Student: The target is a polymerase beta nucleotidyltransferase domain-containing protein from Thermococcaceae, possibly just one domain of it: MEIEEKIRKALEGHHEIIFAYLHGSFLVTEGFMDIDIAVYVDDSVRDYLEYELSLAVELERMIGKDVDVRVLNDAPPAFRYRAIKGKVILDRDPEVRLNFIERTVWEYLDYEPLERRMREEFLSSIKRV

The starting binder is a nanobody: QVQLVESGGGLVQPGGSLRLSCAASGFSFSQLSVAWFRQAPGKEREGVSWLRRKGGKQTYVDSVKDRFTISRHNANNTVYLQMNMLKPEDTAIYYCAATSSSASYLPEDDFSYWGQGTQVTVSS

Modelled complex:
Amino acid sequence: MEIEEKIRKALEGHHEIIFAYLHGSFLVTEGFMDIDIAVYVDDSVRDYLEYELSLAVELERMIGKDVDVRVLNDAPPAFRYRAIKGKVILDRDPEVRLNFIERTVWEYLDYEPLERRMREEFLSSIKRV
Amino acid sequence: QVQLVESGGGLVQPGGSLRLSCAASGFSFSQLSVAWFRQAPGKEREGVSWLRRKGGKQTYVDSVKDRFTISRHNANNTVYLQMNMLKPEDTAIYYCAATSSSASYLPEDDFSYWGQGTQVTVSS
Repeated sequence: MEIEEKIRKALEGHHEIIFAYLHGSFLVTEGFMDIDIAVYVDDSVRDYLEYELSLAVELERMIGKDVDVRVLNDAPPAFRYRAIKGKVILDRDPEVRLNFIERTVWEYLDYEPLERRMREEFLSSIKRV
Repeated sequence: QVQLVESGGGLVQPGGSLRLSCAASGFSFSQLSVAWFRQAPGKEREGVSWLRRKGGKQTYVDSVKDRFTISRHNANNTVYLQMNMLKPEDTAIYYCAATSSSASYLPEDDFSYWGQGTQVTVSS
């Protein structure tokens, strides 16, 4: 609750963020709780990796815990799918967000690991012929 | 743009050693979590070793623990995987991957940057 509110207030100051999700691993393998934030940004962000690292440092200074920031704009479909199942903590444009969800669900269905494995096995059997 | 290139794969006898290299360009490895993944024929790609961007903690799957060592050499922007006591079941294509996430044991879907892979074959 308190940590989430600090994050929300910090993100509200970042006008380039169109929407953001709080998601996270409930599995703490190192005895630390990692906080995972996924953001969808506008075109003013030119370098996603530098943005992710810079925002993570800012948030870590504020809350005193490890924070991972990930830009959703070009993230893999499986990651995006996990992120959107999290909690919306900022939404400046619900139409953009809902469109993103739709695209993510469609793309995720094409990347299902079991279906991909089945396709690979089929292709391998053809190559042996 | 971050580009990763693996090298050092090859054919080796059981019990032998290989050292894989992953050279990065476009960004510094010192700011990234790096992992090695491998894919054996007919299997899903699996994580092998992780090097956390914060603190540099090294983690391994149980099957390679005490045989494989991941390390980072910042001067040449390269991450290594030293593989000792190699077994036939270690045969796979090994991939280097990087991400801005700082957690350990990250799944492959959390990695944005991948190399093309290098083949390791362990056979008598």

Where do they meet?

Tutor: The site spans helical target residues, including Leu49, Glu52, Leu53, Glu60, Phe79 and Arg82, and a strand stretch from Asp66 to Arg70. The binder's CDR1 loop rests against the leucines, CDR2 pairs with acidic residues, and CDR3 reaches from the leucines to Arg82. Numbering is sequential along each chain, with no antibody scheme. All structures and binding outcomes here are computed rather than measured.

Student: With the starting design as the template, our best so far, which way does p.Pro107Arg shift affinity?

Tutor: Neither way; predicted affinity is about unchanged, and the template stays. In CDR3, Pro107 only grazes target Arg82. Arginine packs against it but brings like charges together. New hydrogen bonds form elsewhere in CDR3, while binder Arg52 loses its salt bridge to target Asp66, so gains and losses may cancel.

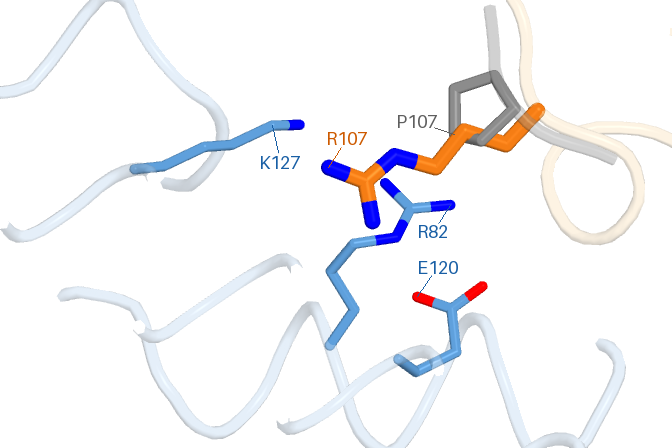
The p.Pro107Arg edit, with the old side chain gray, the new one orange, and target Arg82, Glu120 and Lys127 blue. Dashes in these pictures mark polar contacts in a single prediction; the text counts only contacts that most of the models share.

Student: Could p.Asp110Glu boost binding?

Tutor: No, predicted binding stays level, so Asp110 remains. This CDR3 residue hydrogen-bonds through its backbone to target Arg70, lies against Phe79 and forms a salt bridge with Arg82. The longer glutamate keeps all that and adds a salt bridge to Arg70, with no evident benefit.

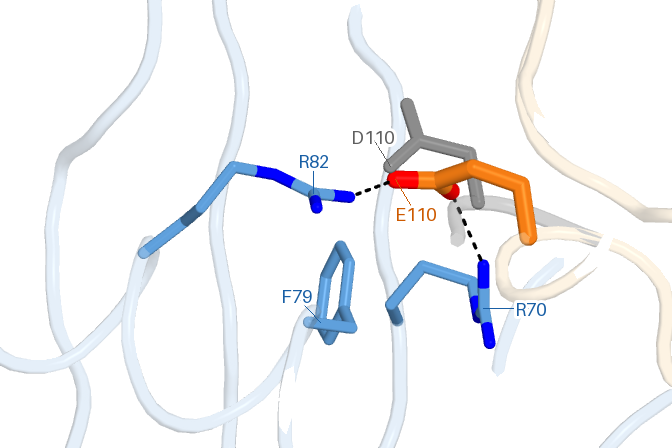
The p.Asp110Glu edit beside target Arg70, Phe79 and Arg82.

Student: Can the p.Phe111Glu variant out-bind the template?

Tutor: No, it is predicted to fall far short. Phe111 in CDR3 hardly meets target Pro76, yet the variant cannot be placed reliably on the target. Direct contacts don't explain this; perhaps the ring supports the loop's shape in a way a charged side chain cannot.

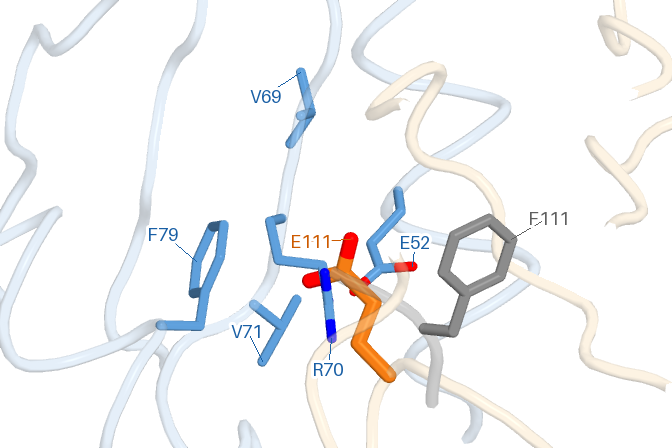
The p.Phe111Glu variant laid onto the template's pose, near target Glu52, Arg70 and Phe79.

Student: In which direction does p.Ala103Gly move affinity?

Tutor: Upward; predicted affinity rises, and this variant becomes the template. Alanine and glycine both merely brush target Asp34 and Asp68, so the contacts offer no explanation. Glycine may let CDR3 adopt a more comfortable backbone conformation.

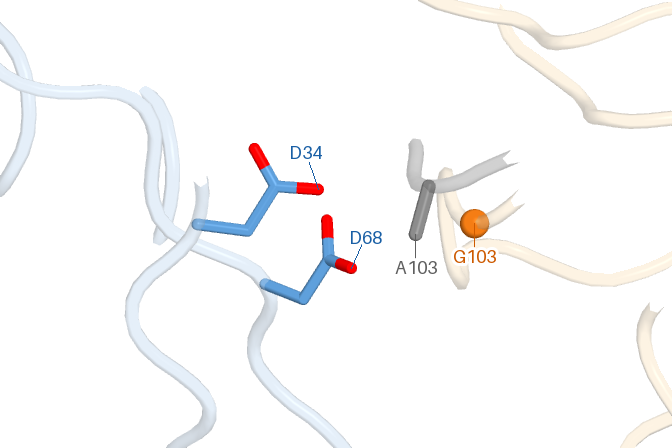
The p.Ala103Gly edit beside target Asp34 and Asp68.

Student: Could p.Lys54Asn strengthen binding?

Tutor: No, it is expected to reduce binding. In the template, Lys54 of CDR2 forms a salt bridge with target Glu60 and leans on Asp66. Asparagine, shorter and neutral, scarcely reaches either, suggesting that this acidic patch needs a long, positive side chain.

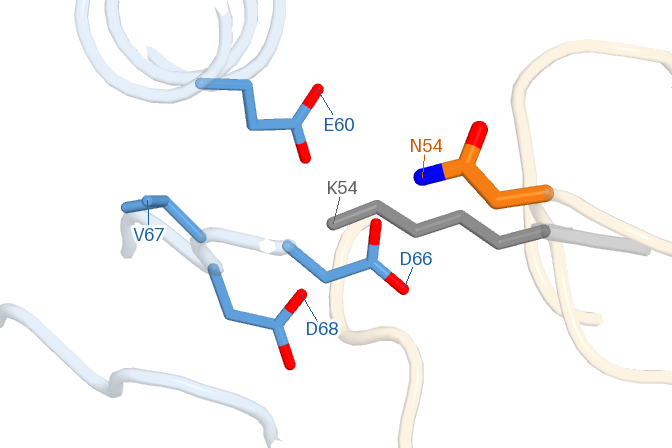
The p.Lys54Asn edit with target Glu60, Asp66, Val67 and Asp68.

Student: Can p.Thr99Leu beat the template?

Tutor: No, it falls far short in the prediction. Thr99 in CDR3 hydrogen-bonds to target Arg70, and with leucine no dependable binding arrangement emerges. Leucine lacks the hydroxyl and takes more room; either difference could be responsible.

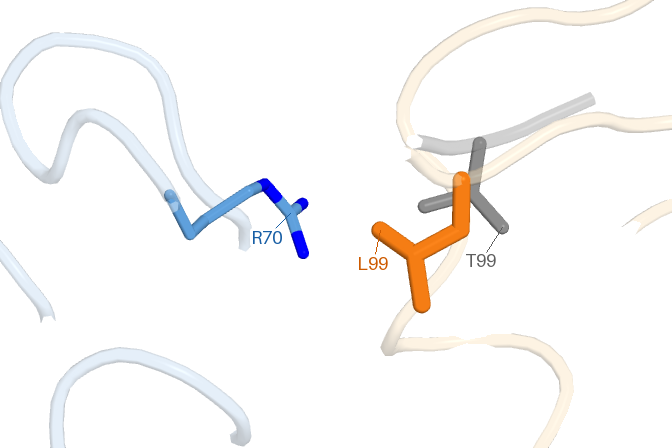
The p.Thr99Leu edit beside target Arg70.

Student: Which way does affinity go with p.Ser100Ala?

Tutor: Downward; predicted affinity drops. Ser100 in CDR3 sits against target Glu52 and Leu53 and hydrogen-bonds to Glu52. Alanine preserves the packing but loses the bond, which points to the hydroxyl as the useful part.

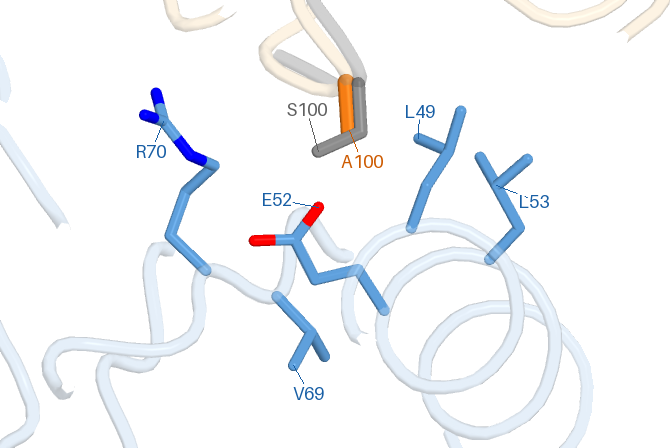
The p.Ser100Ala edit among target Leu49, Glu52, Leu53, Val69 and Arg70.

Student: Could p.Ser100Phe improve binding?

Tutor: No, modelled binding weakens sharply, and the binder has no convincing placement. Phenylalanine also cannot make the hydrogen bond to target Glu52. Since it fares worse than alanine, its ring probably crowds a space suited to a small residue.

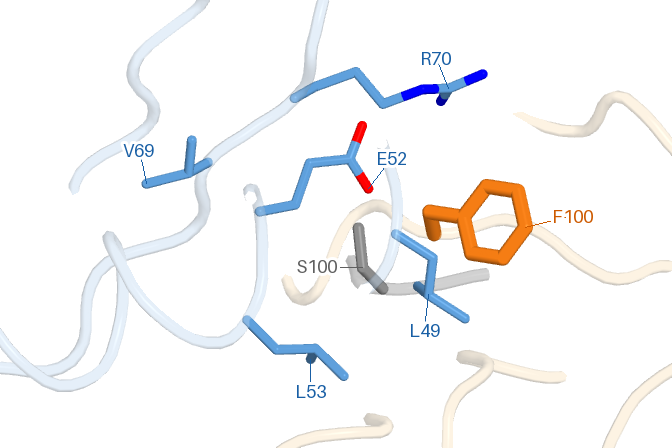
The p.Ser100Phe edit among target Leu49, Glu52, Leu53, Val69 and Arg70.

Student: Can the p.Arg53Lys variant bind more tightly than the template?

Tutor: No, it is predicted to fall short. Either side chain at this CDR2 position makes a salt bridge with target Asp68, though in the variant binder Lys54 stops packing against target Asp66. Charge alone seems insufficient: arginine's broad, flat guanidinium group may hold the loop in a better position.

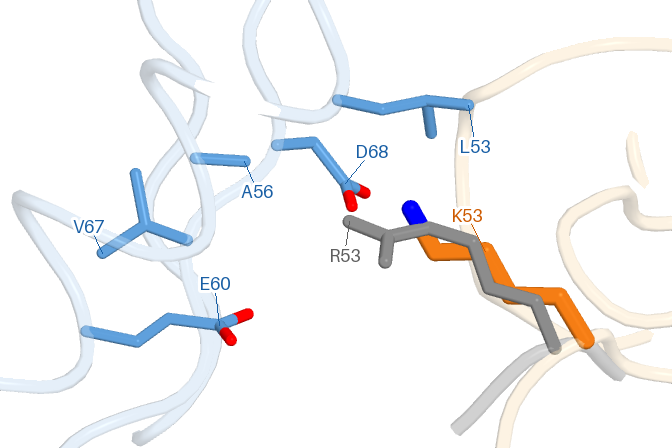
The p.Arg53Lys edit near target Leu53, Glu60, Val67 and Asp68.

Student: How does p.Leu32Glu shift affinity?

Tutor: Steeply downward, by prediction. Leu32 in CDR1 nestles against target Leu49, whereas the glutamate variant finds no trustworthy fit. Pressing a charge onto that hydrophobic surface would probably strip away its water with little compensation.

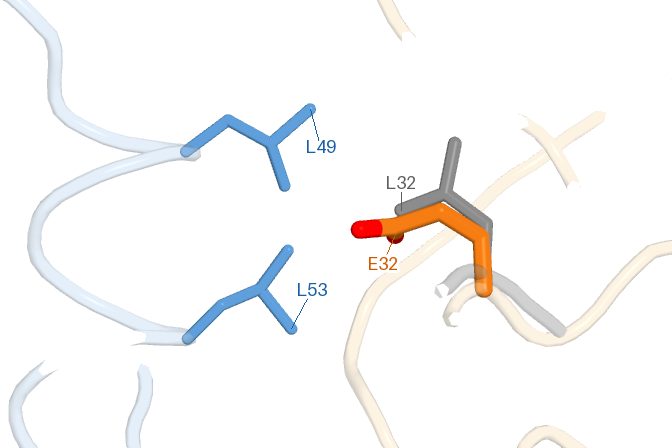
The p.Leu32Glu variant laid onto the template's pose, beside target Leu49 and Leu53.

Student: Could p.Lys54Tyr boost binding?

Tutor: No, it greatly reduces predicted binding, and how the proteins meet becomes uncertain. Tyrosine cannot replace the lysine's salt bridge to target Glu60. Both neutral replacements thus do worse, and the rigid ring may add a problem of fit.

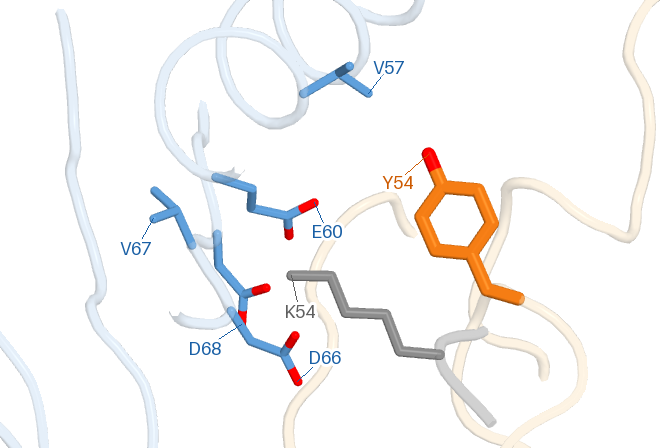
The p.Lys54Tyr edit near target Val57, Glu60 and Asp66.

Student: Can p.Ser101Leu outdo the template?

Tutor: Yes, the prediction says it can, and Leu101 joins Gly103 in the template. This CDR3 position trades a hydrogen bond with target Arg70 for packing against Asp68. Meanwhile, binder Lys54 goes from packing against target Asp66 to forming a salt bridge with it. Leucine may fill the space better and help settle the neighbouring loop.

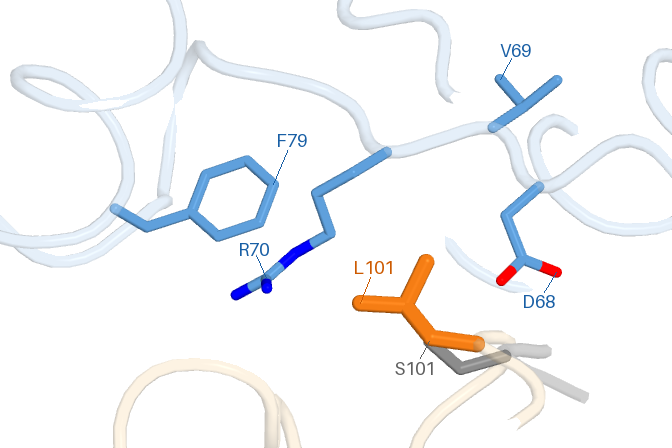
The p.Ser101Leu edit with target Asp68, Val69, Arg70 and Phe79.

Student: On this template, which way does p.Asp110Glu move affinity?

Tutor: Downward; predicted affinity now drops. Glutamate retains the contacts with target Phe79 and Arg82 but loses the backbone hydrogen bond to Arg70. Gains elsewhere, including a salt bridge from binder Asp109 to target Arg82, apparently don't compensate. The same edit was neutral when that backbone bond survived, so the altered CDR3 may be less tolerant of extra length.

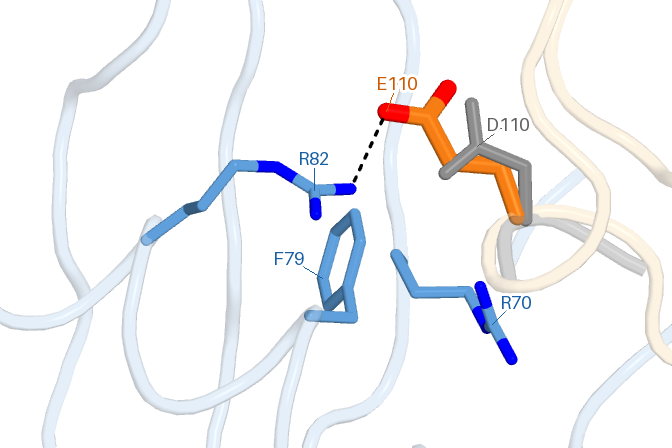
The p.Asp110Glu edit with target Arg70, Phe79 and Arg82.

Student: Could p.Asp110Trp tighten binding?

Tutor: No, computed binding is much weaker. Tryptophan lies against target Phe79 and Arg82, but both the salt bridge to Arg82 and the backbone bond to Arg70 disappear. Packing seems a poor substitute for those polar links.

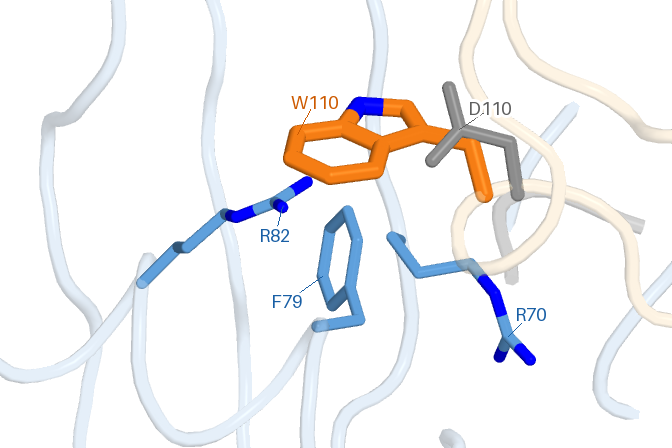
The p.Asp110Trp edit beside target Arg70, Phe79 and Arg82.

Student: Can the p.Leu101Trp variant out-bind the template?

Tutor: No, it is predicted to fall far behind. Where leucine rests on target Asp68, tryptophan also touches His23, Asp36, Val69, Arg70 and Phe79. Wider contact need not mean better fit: the large ring may strain the interface or shield charged groups from water.

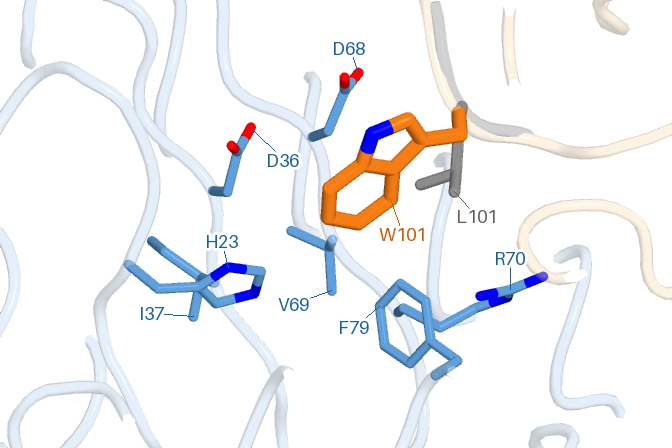
The p.Leu101Trp edit among target His23, Asp36, Asp68, Arg70 and Phe79.

Student: In which direction does p.Ser102Gly shift affinity?

Tutor: Downward; predicted affinity drops a long way. Ser102 in CDR3 hydrogen-bonds to target Asp68 through both backbone and side chain. Glycine keeps only the backbone bond, although binder Arg53 gains a salt bridge to target Glu60. The missing hydroxyl, perhaps with a looser loop, probably accounts for the loss.

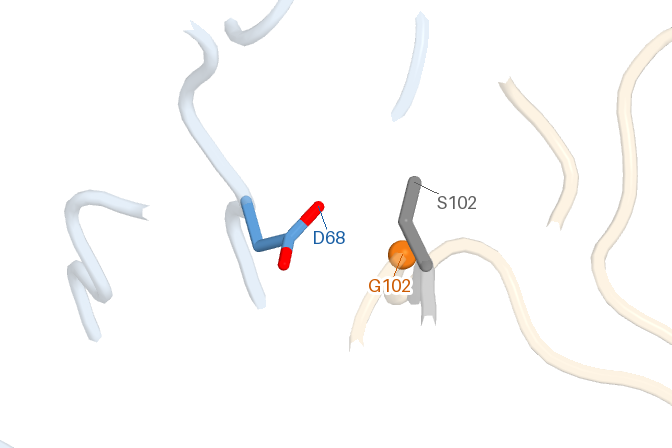
The p.Ser102Gly edit beside target Asp68.

Student: Could p.Gln31Arg strengthen binding?

Tutor: Yes, it is predicted to, and Arg31 enters the template. Gln31 in CDR1 only skims target Leu53. Arginine packs against that leucine and forms a salt bridge with target Glu50. Its long hydrocarbon stem and positive tip appear well matched to a hydrophobic patch with an acidic edge.

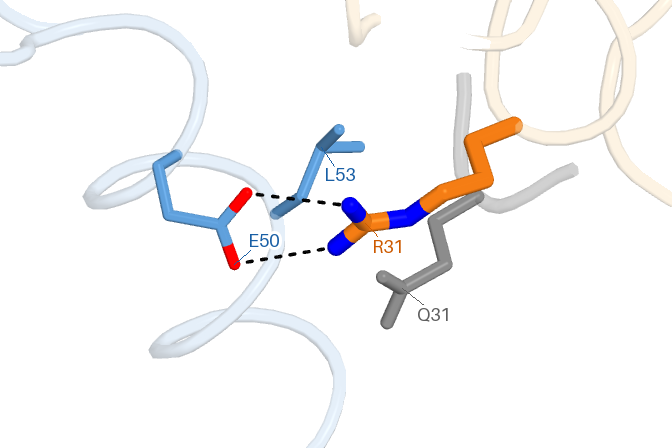
The p.Gln31Arg edit beside target Glu50 and Leu53.

Student: Can p.Gln58Thr beat the template?

Tutor: No, they tie in the prediction, so Gln58 stays. Neither side chain at this CDR2 position makes lasting contact with the target, which probably explains the lack of effect.

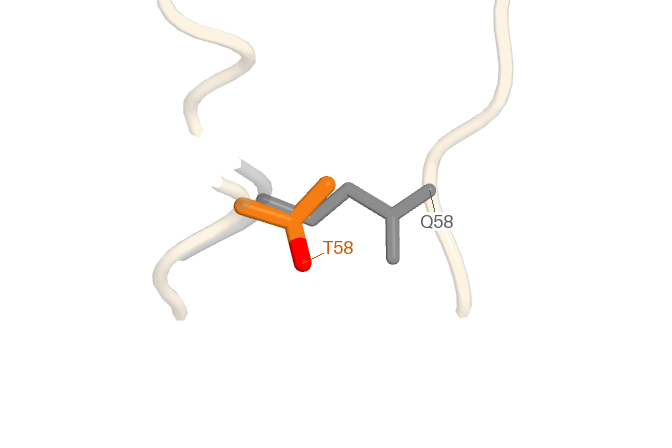
The p.Gln58Thr edit, with no target residue close enough to be drawn.

Student: Which design is best overall?

Tutor: The one carrying p.Gln31Arg, p.Ser101Leu and p.Ala103Gly. It is predicted to bind far better than the starting design, with a confidently modelled interface. Its sequence is: QVQLVESGGGLVQPGGSLRLSCAASGFSFSRLSVAWFRQAPGKEREGVSWLRRKGGKQTYVDSVKDRFTISRHNANNTVYLQMNMLKPEDTAIYYCAATSLSGSYLPEDDFSYWGQGTQVTVSS

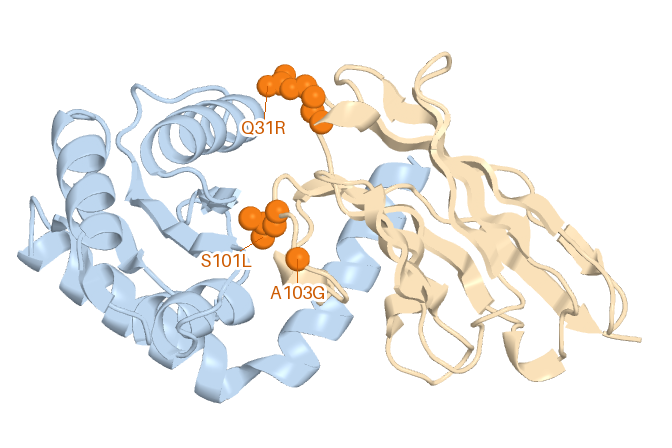
The whole final complex, with the target pale blue, the binder pale orange and the side chains that differ from the start as orange spheres.

Student: So what does this target want from a binder?

Tutor: The predictions favor hydrophobic cover for target Leu49 and Leu53, supplied by binder Phe27, Leu32 and Tyr113, with Arg31 reaching the adjacent target Glu50. They also favor long, positive side chains in CDR2: binder Arg52 pairs with target Asp34 and Asp66, Arg53 with target Asp68, and Lys54 with target Glu60 and Asp66.

In the binder's CDR3, they favor small hydroxyl-bearing residues at 99, 100 and 102, a medium-sized hydrophobic residue at 101 and glycine at 103. Position 110 is best served by aspartate, which links to target Arg82 through its charge and to Arg70 through its backbone. Binder Phe111 appears worth keeping despite its slight contact.

The predictions argue against acids at binder positions 32 and 111, bulky rings at 54, 100, 101 and 110, and removing the hydroxyls at 99, 100 and 102 or the charge at 54. Even swaps that preserve charge, at 53 or 110, can cost predicted affinity, so shape and reach seem to matter alongside charge.